Researcher: The target is the MIP18 family-like domain-containing protein, a bacterial protein.
Target sequence: MSQSVKAELLDWLKPVQDPELHMSLVDLGLIYDADLDEAGKALIKMTLTSPGCPAADYLTHLVKERLLEKQGISEAQVDLVWEPQWNPTEMASEECKEVLGLW
Starting antibody Fv, HC and LC, each numbered sequentially from its own first residue: VH: EVQLQQSGPELEKPGASVKISCKASGYIFTDDSINWVKQSNGKSLEWIGNILPRYAHASYNQKFKGRATLTVDKSSSTAYMQLKSLTSEDSAVYYCARIRSSNWYFDYWGQGTTLTVSS VL: DIQMTQSPASLSASVGETVTITCRASKNIYSYLAWYQQKQGKSPQLLVYNANTLAEGVPSRFSGSGSGTQFSLKINSLQPEDFGSYYCQHGWGSPYTFGGGTKLEIK

Computed backbone of the complex, before any changes:
């Protein structure tokens, strides 16, 4: 159930883009964990490309708003986490790595 | 060439509200964040929050949430900070400052706006 | 919140001396540390970012060093125009916080 739920939530979040890079935060590998409890509360753990980014709050806002659009989600919590440190070589899709020049 | 021009000094009574402006020039206003910083007693610096002009999205230091409101007028490239329910502890110099997209440090600052709150 | 502890709080030095100001972060901030100079009656100005990179136009007598939790700003061959206050600031997440400042007075 949690693996199926995580995959479903990631697919749902795929349209949400990093406002500075204009790439999907799912494809960038910024979503570390996603879960949905029996009460309809979604919990997302995500990171940022830069921890000091001025758009951090806006991105968490976009994720929350996207989650609340999904049927069965009544509450959303997005936690910013810094461990493990984001590593796009290991975490981003091949398409994103090409745009970032990470081959 | 980048300039942040702030509105002039304010004198207010406890319980009042104040709105300070910050007019940006010399760059594309919607590209970069405008941040607000309080300086108390000519020493202590505190980040109040920022606004992303492109999205009109404000983020706040928890210490100031509920009392500070950040807004923008894109057509005039101007950011605003409103403080409500003023007390004498709000007497300070307030700066607007820019952080470029993807950065985290304040590269340009306004000249400051002095707020005095007295009975 | 990450606390930034700056020392000394004040410092007097003669023209031509070398001074060092330190800043300690309560958590690892890697190299997300900036330094600002504030001359009396003026707004702060960026001196250093990424711990050791000088901002444009900043004289080479200024240098920043450190990483993790311990950082320093060094001013070689102190000049009269260097008097004022100096602040460190971290950029490792929200909220940004500043050190308490160091007031540098020229003897």
């Amino acid at each position: 159930m949690s693996q199926s739920v995580k995959a479903e939530l990631l697919d749902w979040l795929k349209p949400v883009q990093d406002p500075e890079l204009h790439m999907s935060l799912v494809d960038l590998g910024l979503i570390y964990d996603a879960d949905l409890d029996e009460a309809g509360k979604a919990l997302i753990k995500m990171t940022l490309t830069s921890p000091g980014c001025p758009a951090a709050d806006y991105l968490t806002h976009l994720v929350k708003e996207r989650l609340l659009e999904k049927q069965g989600i009544s509450e959303a919590q997005v936690d910013l986490v810094w461990e493990p440190q984001w590593n796009p070589t290991e975490m981003a899709s091949e398409e994103c790595k090409e745009v970032l020049g990470l081959w | 060439e980048v300039q942040l021009q702030q509105s002039g000094p304010e004198l207010e009574k406890p319980g009042a509200s104040v709105k300070i402006s910050c007019k940006a020039s010399g760059y594309i206003f919607t590209d970069d964040s405008i941040n607000w910083v309080k300086q108390s007693n000519g020493k202590s610096l505190e980040w109040i929050g920022n606004i992303l002009p492109r999205y009109a999205h404000a983020s706040y230091n928890q210490k100031f949430k509920g009392r500070a409101t950040l807004t923008v007028d894109k057509s005039s490239s101007t950011a605003y900070m409103q403080l409500k329910s003023l007390t004498s502890e709000d007497s300070a110099v307030y700066y607007c400052a820019r952080i470029r997209s993807s950065n985290w440090y304040f590269d340009y600052w306004g000249q400051g706006t002095t707020l005095t709150v007295s009975s | 919140d990450i606390q930034m502890t700056q020392s000394p709080a004040s410092l007097s030095a003669s023209v031509g001396e070398t001074v060092t100001i330190t800043c300690r972060a309560s958590k690892n901030i890697y190299s997300y540390l900036a330094w600002y100079q504030q001359k009396q009656g003026k707004s702060p100005q960026l001196l250093v970012y990424n711990a050791n990179t000088l901002a444009e136009g900043v004289p080479s007598r200024f240098s920043g060093s450190g990483s993790g939790t311990q950082f320093s700003l060094k001013i070689n061959s102190l000049q009269p125009e260097d008097f004022g206050s100096y602040y460190c600031q971290h950029g490792w997440g929200s909220p940004y916080t500043f050190g308490g400042g160091t007031k540098l007075e020229i003897k």
The structures and binding effects discussed here are all computed, not measured, and may be wrong. In CDR-H2, what does HC Asn50Leu do?

Modeller: The replacement is predicted to be beneficial, so it joins the template. The HC Asn50 side chain hydrogen-bonds to the backbone of target Pro54. HC Leu50 gives up that bond and rests against Pro54 instead. A likely reason is that a greasy side chain suits proline's nonpolar ring better than a polar amide does.

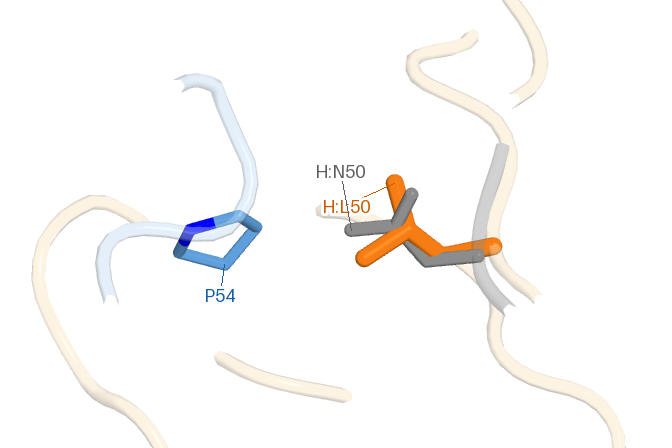
HC Asn50Leu beside target Pro54, with the old side chain in gray, the new one in orange and the target in blue. These views use one predicted model apiece and draw its polar contacts as dashes; the text counts only contacts that most of the models share.

Researcher: HC Ser33, in CDR-H1, also touches target Pro54. What happens with HC Ser33Val?

Modeller: Predicted binding is weaker, and the template keeps serine. HC Val33 still lies against target Pro54, but HC Leu52 and HC Ile99 both lose their contact with that same proline. The bulkier valine may disturb its neighbours, so that one residue's added nonpolar surface costs more than it brings.

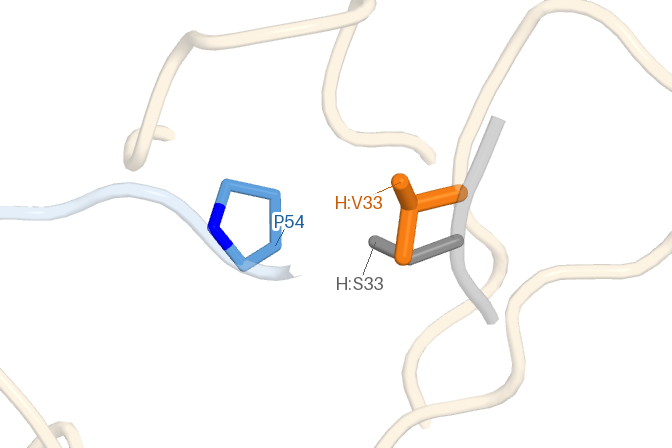
HC Ser33Val beside target Pro54.

Researcher: On the light chain, LC Tyr96 sits in CDR-L3. What is the effect of LC Tyr96Phe, which removes only the hydroxyl?

Modeller: The predicted effect is negative, so the tyrosine stays. In the template, the LC Tyr96 side chain hydrogen-bonds to the backbone of target Gly52 and its ring lies against the same residue. LC Phe96 keeps the ring contact and loses the hydrogen bond. That lost bond is the probable cause, since phenylalanine has no polar group to replace it.

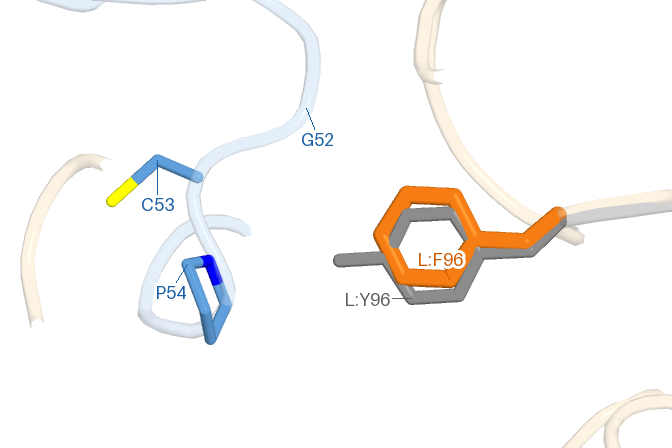
LC Tyr96Phe near target Gly52, Cys53 and Pro54.

Researcher: Back in CDR-H2, HC Leu52 touches target Pro54, Ala55 and Tyr58. How does HC Leu52Phe fare?

Modeller: It is predicted to be strongly deleterious, and leucine remains. The model finds no reliable placement for this variant, so there are no new contacts to interpret. What is at stake is leucine's nonpolar contact with all three target residues. Perhaps the larger, rigid aromatic ring does not fit where leucine does.

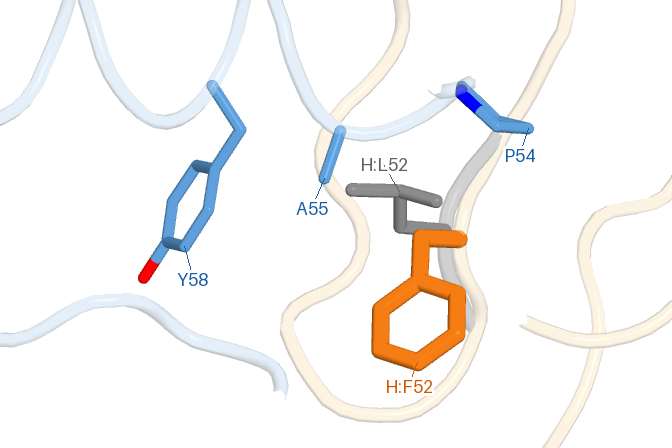
HC Leu52Phe, laid onto the earlier design's pose, near target Pro54, Ala55 and Tyr58.

Researcher: In CDR-H3, HC Ser101 hydrogen-bonds to target Glu20. What does HC Ser101Ile do?

Modeller: Predicted binding is stronger, and the template now carries HC Ile101 alongside HC Leu50. The contacts alone would not suggest this. The bond from HC Ser101 to target Glu20 goes, as does a backbone hydrogen bond from HC Ser102 to Glu20. In return, HC Ile101 makes only light contact with target Glu20, Cys53, Pro54 and Ala55. One possible reason is that isoleucine's nonpolar side chain suits the proline and alanine.

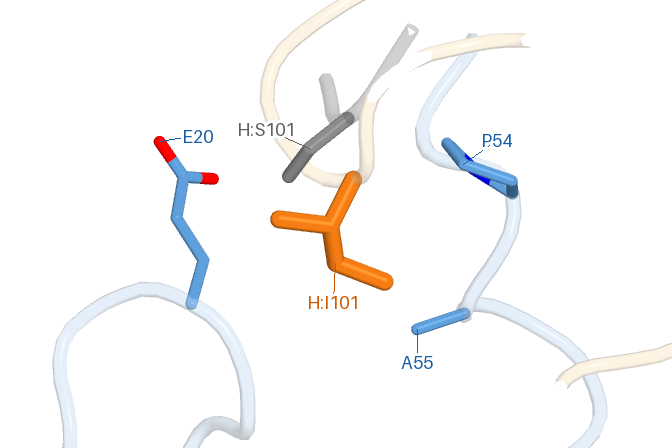
HC Ser101Ile near target Glu20, Pro54 and Ala55.

Researcher: With that template, what about a longer nonpolar side chain at the CDR-H1 position, HC Ser33Leu?

Modeller: The predicted effect is strongly negative, and serine stays. HC Ser33 rests against target Pro54 in the template, whereas the leucine variant has no placement the model is sure of. Its contacts therefore can't be compared. Together with the weaker valine variant, this suggests that there is little room for bulk here.

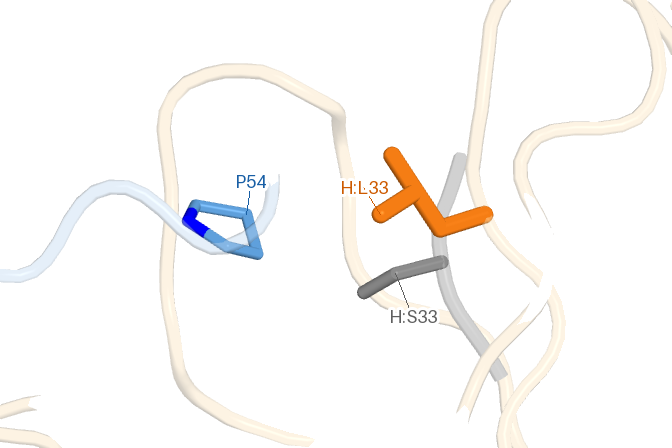
HC Ser33Leu beside target Pro54.

Researcher: LC Gly93, in CDR-L3, pairs with target Pro51 through a backbone-to-backbone hydrogen bond. What is the result of LC Gly93Asp?

Modeller: It is predicted to be highly deleterious, so glycine is kept. The bond to target Pro51 disappears, leaving LC Asp93 in slight contact with target Gly52. The neighbouring LC Gly91 also loses its backbone bond with Gly52. Adding a charged side chain where there was none probably upsets this backbone pairing.

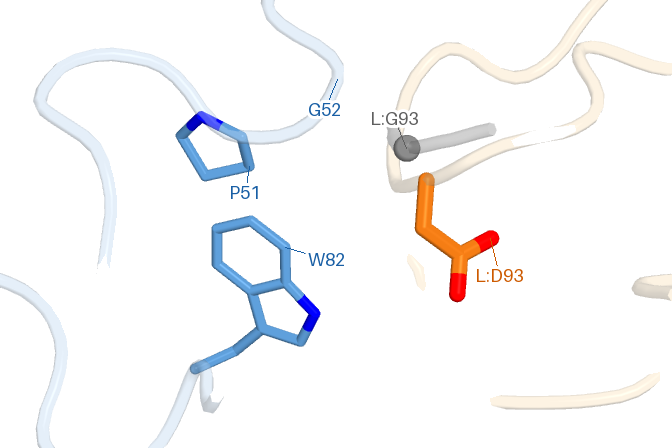
LC Gly93Asp near target Pro51, Gly52 and Trp82.

Researcher: What if LC Tyr96 loses its ring as well as its hydroxyl, as in LC Tyr96Ala?

Modeller: Predicted binding is far weaker, and tyrosine stays in the template. The original side chain offers target Gly52 both a hydrogen bond to its backbone and a ring to lie against. Alanine can supply neither, and the model reaches no dependable placement. The phenylalanine variant, which keeps the ring, suffers a smaller loss, so both parts of the tyrosine seem to matter.

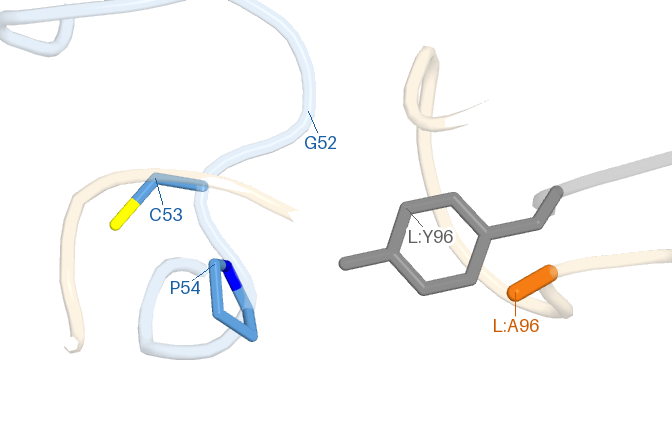
LC Tyr96Ala near target Gly52, Cys53 and Pro54.

Researcher: LC Tyr30, in CDR-L1, has no steady contact with the target. What does LC Tyr30Arg change?

Modeller: The replacement is predicted to be beneficial, and LC Arg30 enters the template. It hydrogen-bonds to target Gln85 and lies along it, where tyrosine made no lasting contact. Elsewhere, HC Ile101 now sits firmly against target Glu20. The plausible reason is that a long, polar, charged side chain can reach and bond with the polar glutamine.

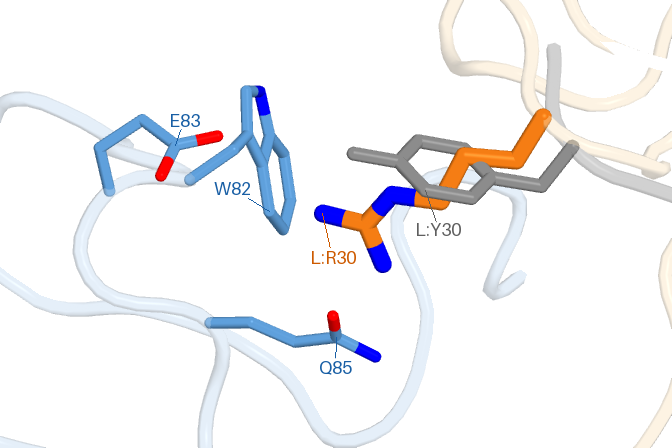
LC Tyr30Arg near target Trp82, Glu83 and Gln85.

Researcher: HC Leu52 now rests on target Ala55 and Tyr58. Does the smaller HC Leu52Val keep enough of that?

Modeller: No, the predicted effect is strongly negative, and leucine is retained. HC Val52 loses both contacts and only grazes target Pro54. HC Ile101 picks up a contact with Ala55, which evidently does not make up the difference. Valine is shorter, so it may simply not fill the space that leucine does.

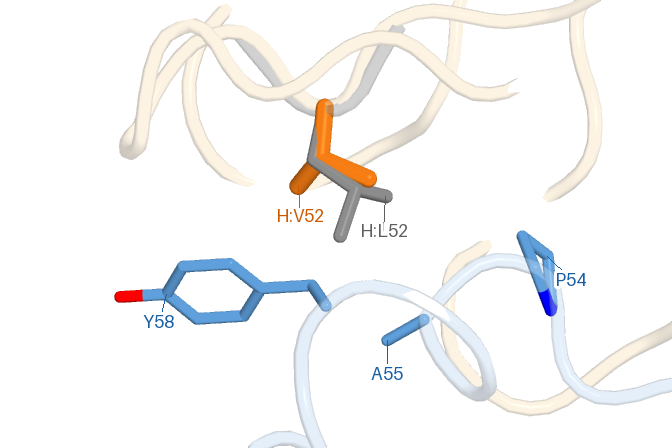
HC Leu52Val near target Pro54, Ala55 and Tyr58.

Researcher: HC Tyr55, also in CDR-H2, lies against target Pro19 and Tyr58. What happens with HC Tyr55Met, which is nonpolar but not aromatic?

Modeller: Predicted binding is weaker, so the tyrosine remains. HC Met55 holds on to target Tyr58 but lets go of Pro19. Around it, HC Leu52 gains contact with target Pro54 while HC Ser102 loses its contact with Glu20. The likely loss is the broad aromatic surface, which methionine replaces only in part.

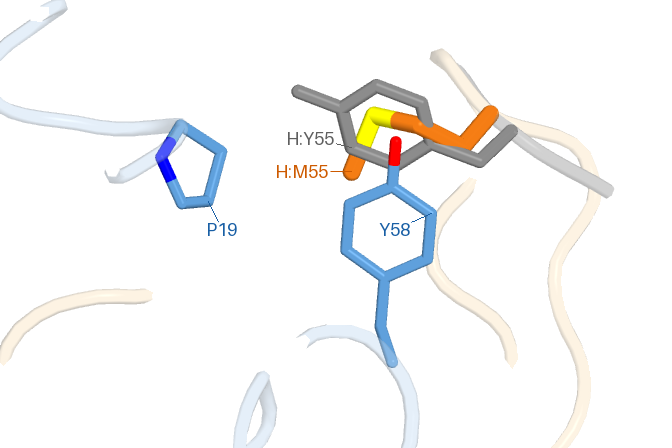
HC Tyr55Met near target Pro19 and Tyr58.

Researcher: HC Ser59, at the far end of the CDR-H2 contacts, hydrogen-bonds to target Asp57. What is the effect of HC Ser59Thr?

Modeller: It is predicted to be neutral, and the template is left as it was. HC Thr59 still lies against target Asp57, but the hydrogen bond is no longer seen. Threonine keeps the hydroxyl and adds a methyl group, whose extra nonpolar surface might offset the missing bond. The contacts do not settle that.

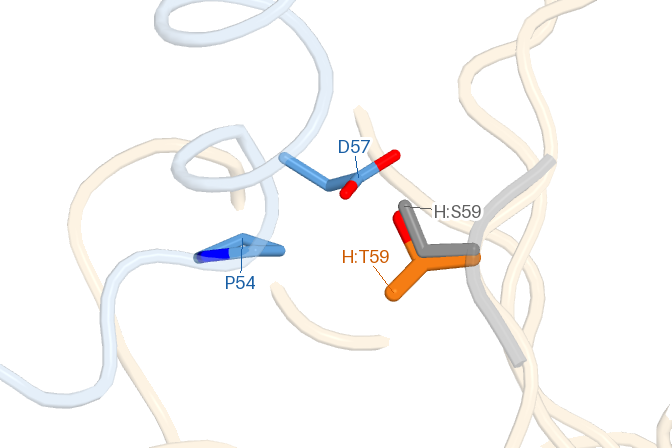
HC Ser59Thr near target Pro54 and Asp57.

Researcher: Returning to HC Tyr55, what does the small, polar threonine do in HC Tyr55Thr?

Modeller: This one is predicted to be severely deleterious, and tyrosine holds its place. The template's contacts with target Pro19 and Tyr58 rely on a large ring that threonine lacks. The model gives no trustworthy placement for the variant, so the new contacts are unknown. Methionine, which is larger and nonpolar, is predicted to cost less, consistent with a need for broad nonpolar surface.

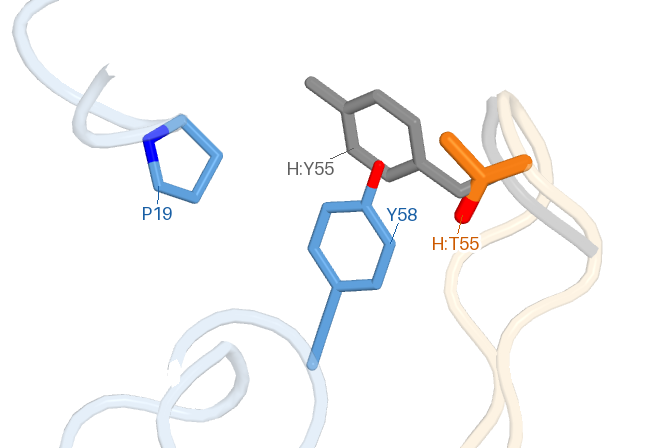
HC Tyr55Thr, laid onto the earlier design's pose, near target Pro19 and Tyr58.

Researcher: At LC Gly93, does a longer acid behave differently from aspartate? The variant is LC Gly93Glu.

Modeller: Predicted binding is again weaker, though the drop is less severe than with aspartate, and glycine stays. The backbone bond to target Pro51 is lost, and LC Glu93 has only loose contact with target Pro51, Gly52 and Trp82. HC Ser102 also loses target Glu20. There are gains: HC Leu52 reaches Pro54, HC Ile101 reaches Ala55, and LC Trp92 forms a backbone bond with Gly52. They do not appear to compensate for what the added side chain disrupts.

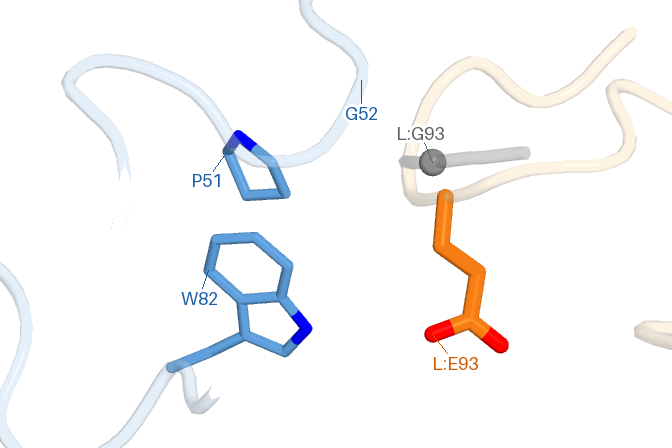
LC Gly93Glu near target Pro51, Gly52 and Trp82.

Researcher: HC Ala58 lies between two CDR-H2 residues that bond to target Asp57, yet makes little contact itself. What does HC Ala58Ile do?

Modeller: The predicted effect is negative, and alanine is kept. The contacts don't explain why: HC Ala58 has a faint contact with target Asp57, and HC Ile58 has the same. All that can be said is that the added nonpolar bulk finds no new partner on the target.

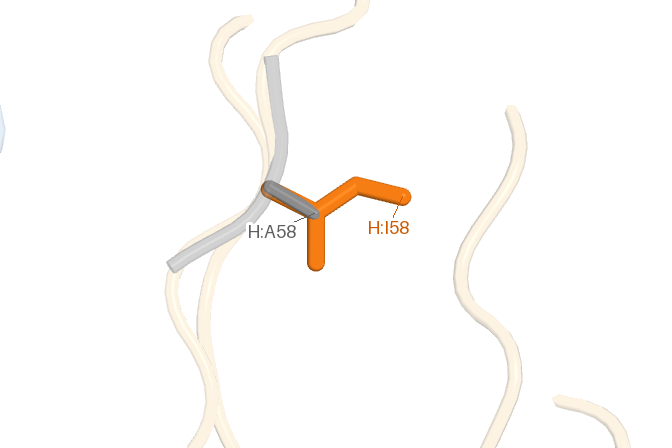
HC Ala58Ile, with no target residue close enough to be drawn.

Researcher: HC Ser33Leu was tried before LC Arg30 was in the template. How does the same replacement behave now?

Modeller: It is still predicted to be strongly deleterious, so serine stays. This time the model does place the leucine, and it rests against target Pro54 just as serine does. HC Ile101 gains contact with target Pro19, but LC Tyr96 no longer lies against Gly52. Leucine's extra bulk seems to bring no new contact of its own while the light-chain side loses one.

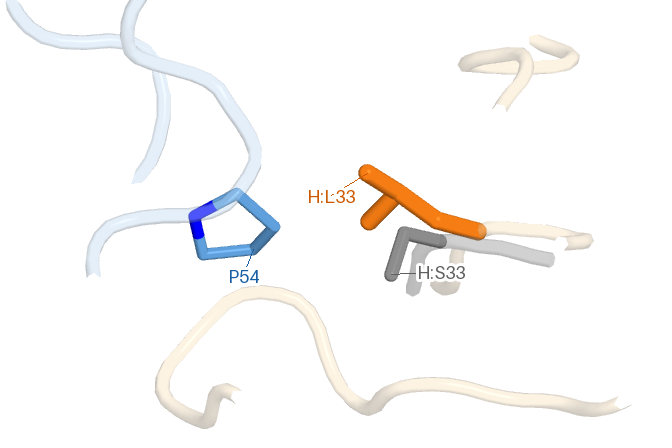
HC Ser33Leu beside target Pro54.

Researcher: Which design is best overall, then?

Modeller: The template with HC Asn50Leu, HC Ser101Ile and LC Tyr30Arg. It is predicted to bind far better than the starting antibody, with moderate confidence in the modelled interface.
Best design, HC and LC: VH: EVQLQQSGPELEKPGASVKISCKASGYIFTDDSINWVKQSNGKSLEWIGLILPRYAHASYNQKFKGRATLTVDKSSSTAYMQLKSLTSEDSAVYYCARIRISNWYFDYWGQGTTLTVSS VL: DIQMTQSPASLSASVGETVTITCRASKNIRSYLAWYQQKQGKSPQLLVYNANTLAEGVPSRFSGSGSGTQFSLKINSLQPEDFGSYYCQHGWGSPYTFGGGTKLEIK

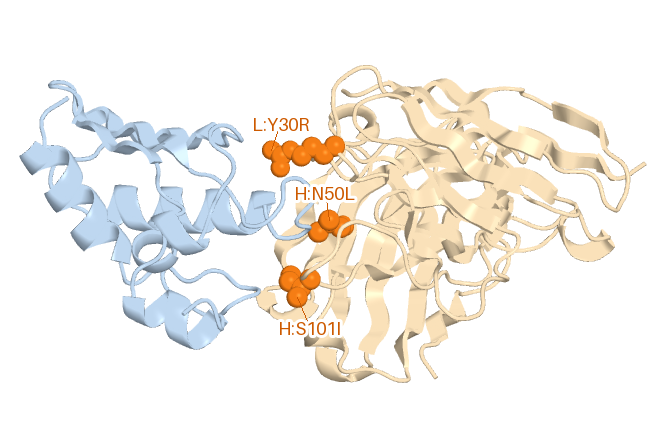
The whole final complex, with the target in pale blue, the binder in pale orange, and the side chains that differ from the start as orange spheres.

Researcher: What does this target want from a binder?

Modeller: Around target Pro54, Ala55 and Tyr58, the predictions favor nonpolar side chains of the right size. Leucine is preferred at HC 50 over asparagine, and at HC 52 over both phenylalanine and valine. HC 55 calls for a broad aromatic such as tyrosine. HC 33 should stay small, as valine and leucine both weaken predicted binding despite touching Pro54 when placed. Isoleucine is favored over serine at HC 101, though its contacts only partly show why.

At target Pro51 and Gly52, LC 96 needs tyrosine's ring and its hydroxyl, and LC 93 should remain glycine, since both acids tried there interrupt the backbone bond. Toward target Gln85, a long, polar arginine at LC 30 is favored. Near target Asp57, HC 59 accepts serine or threonine, while bulk at HC 58 is best avoided, for reasons the contacts leave open.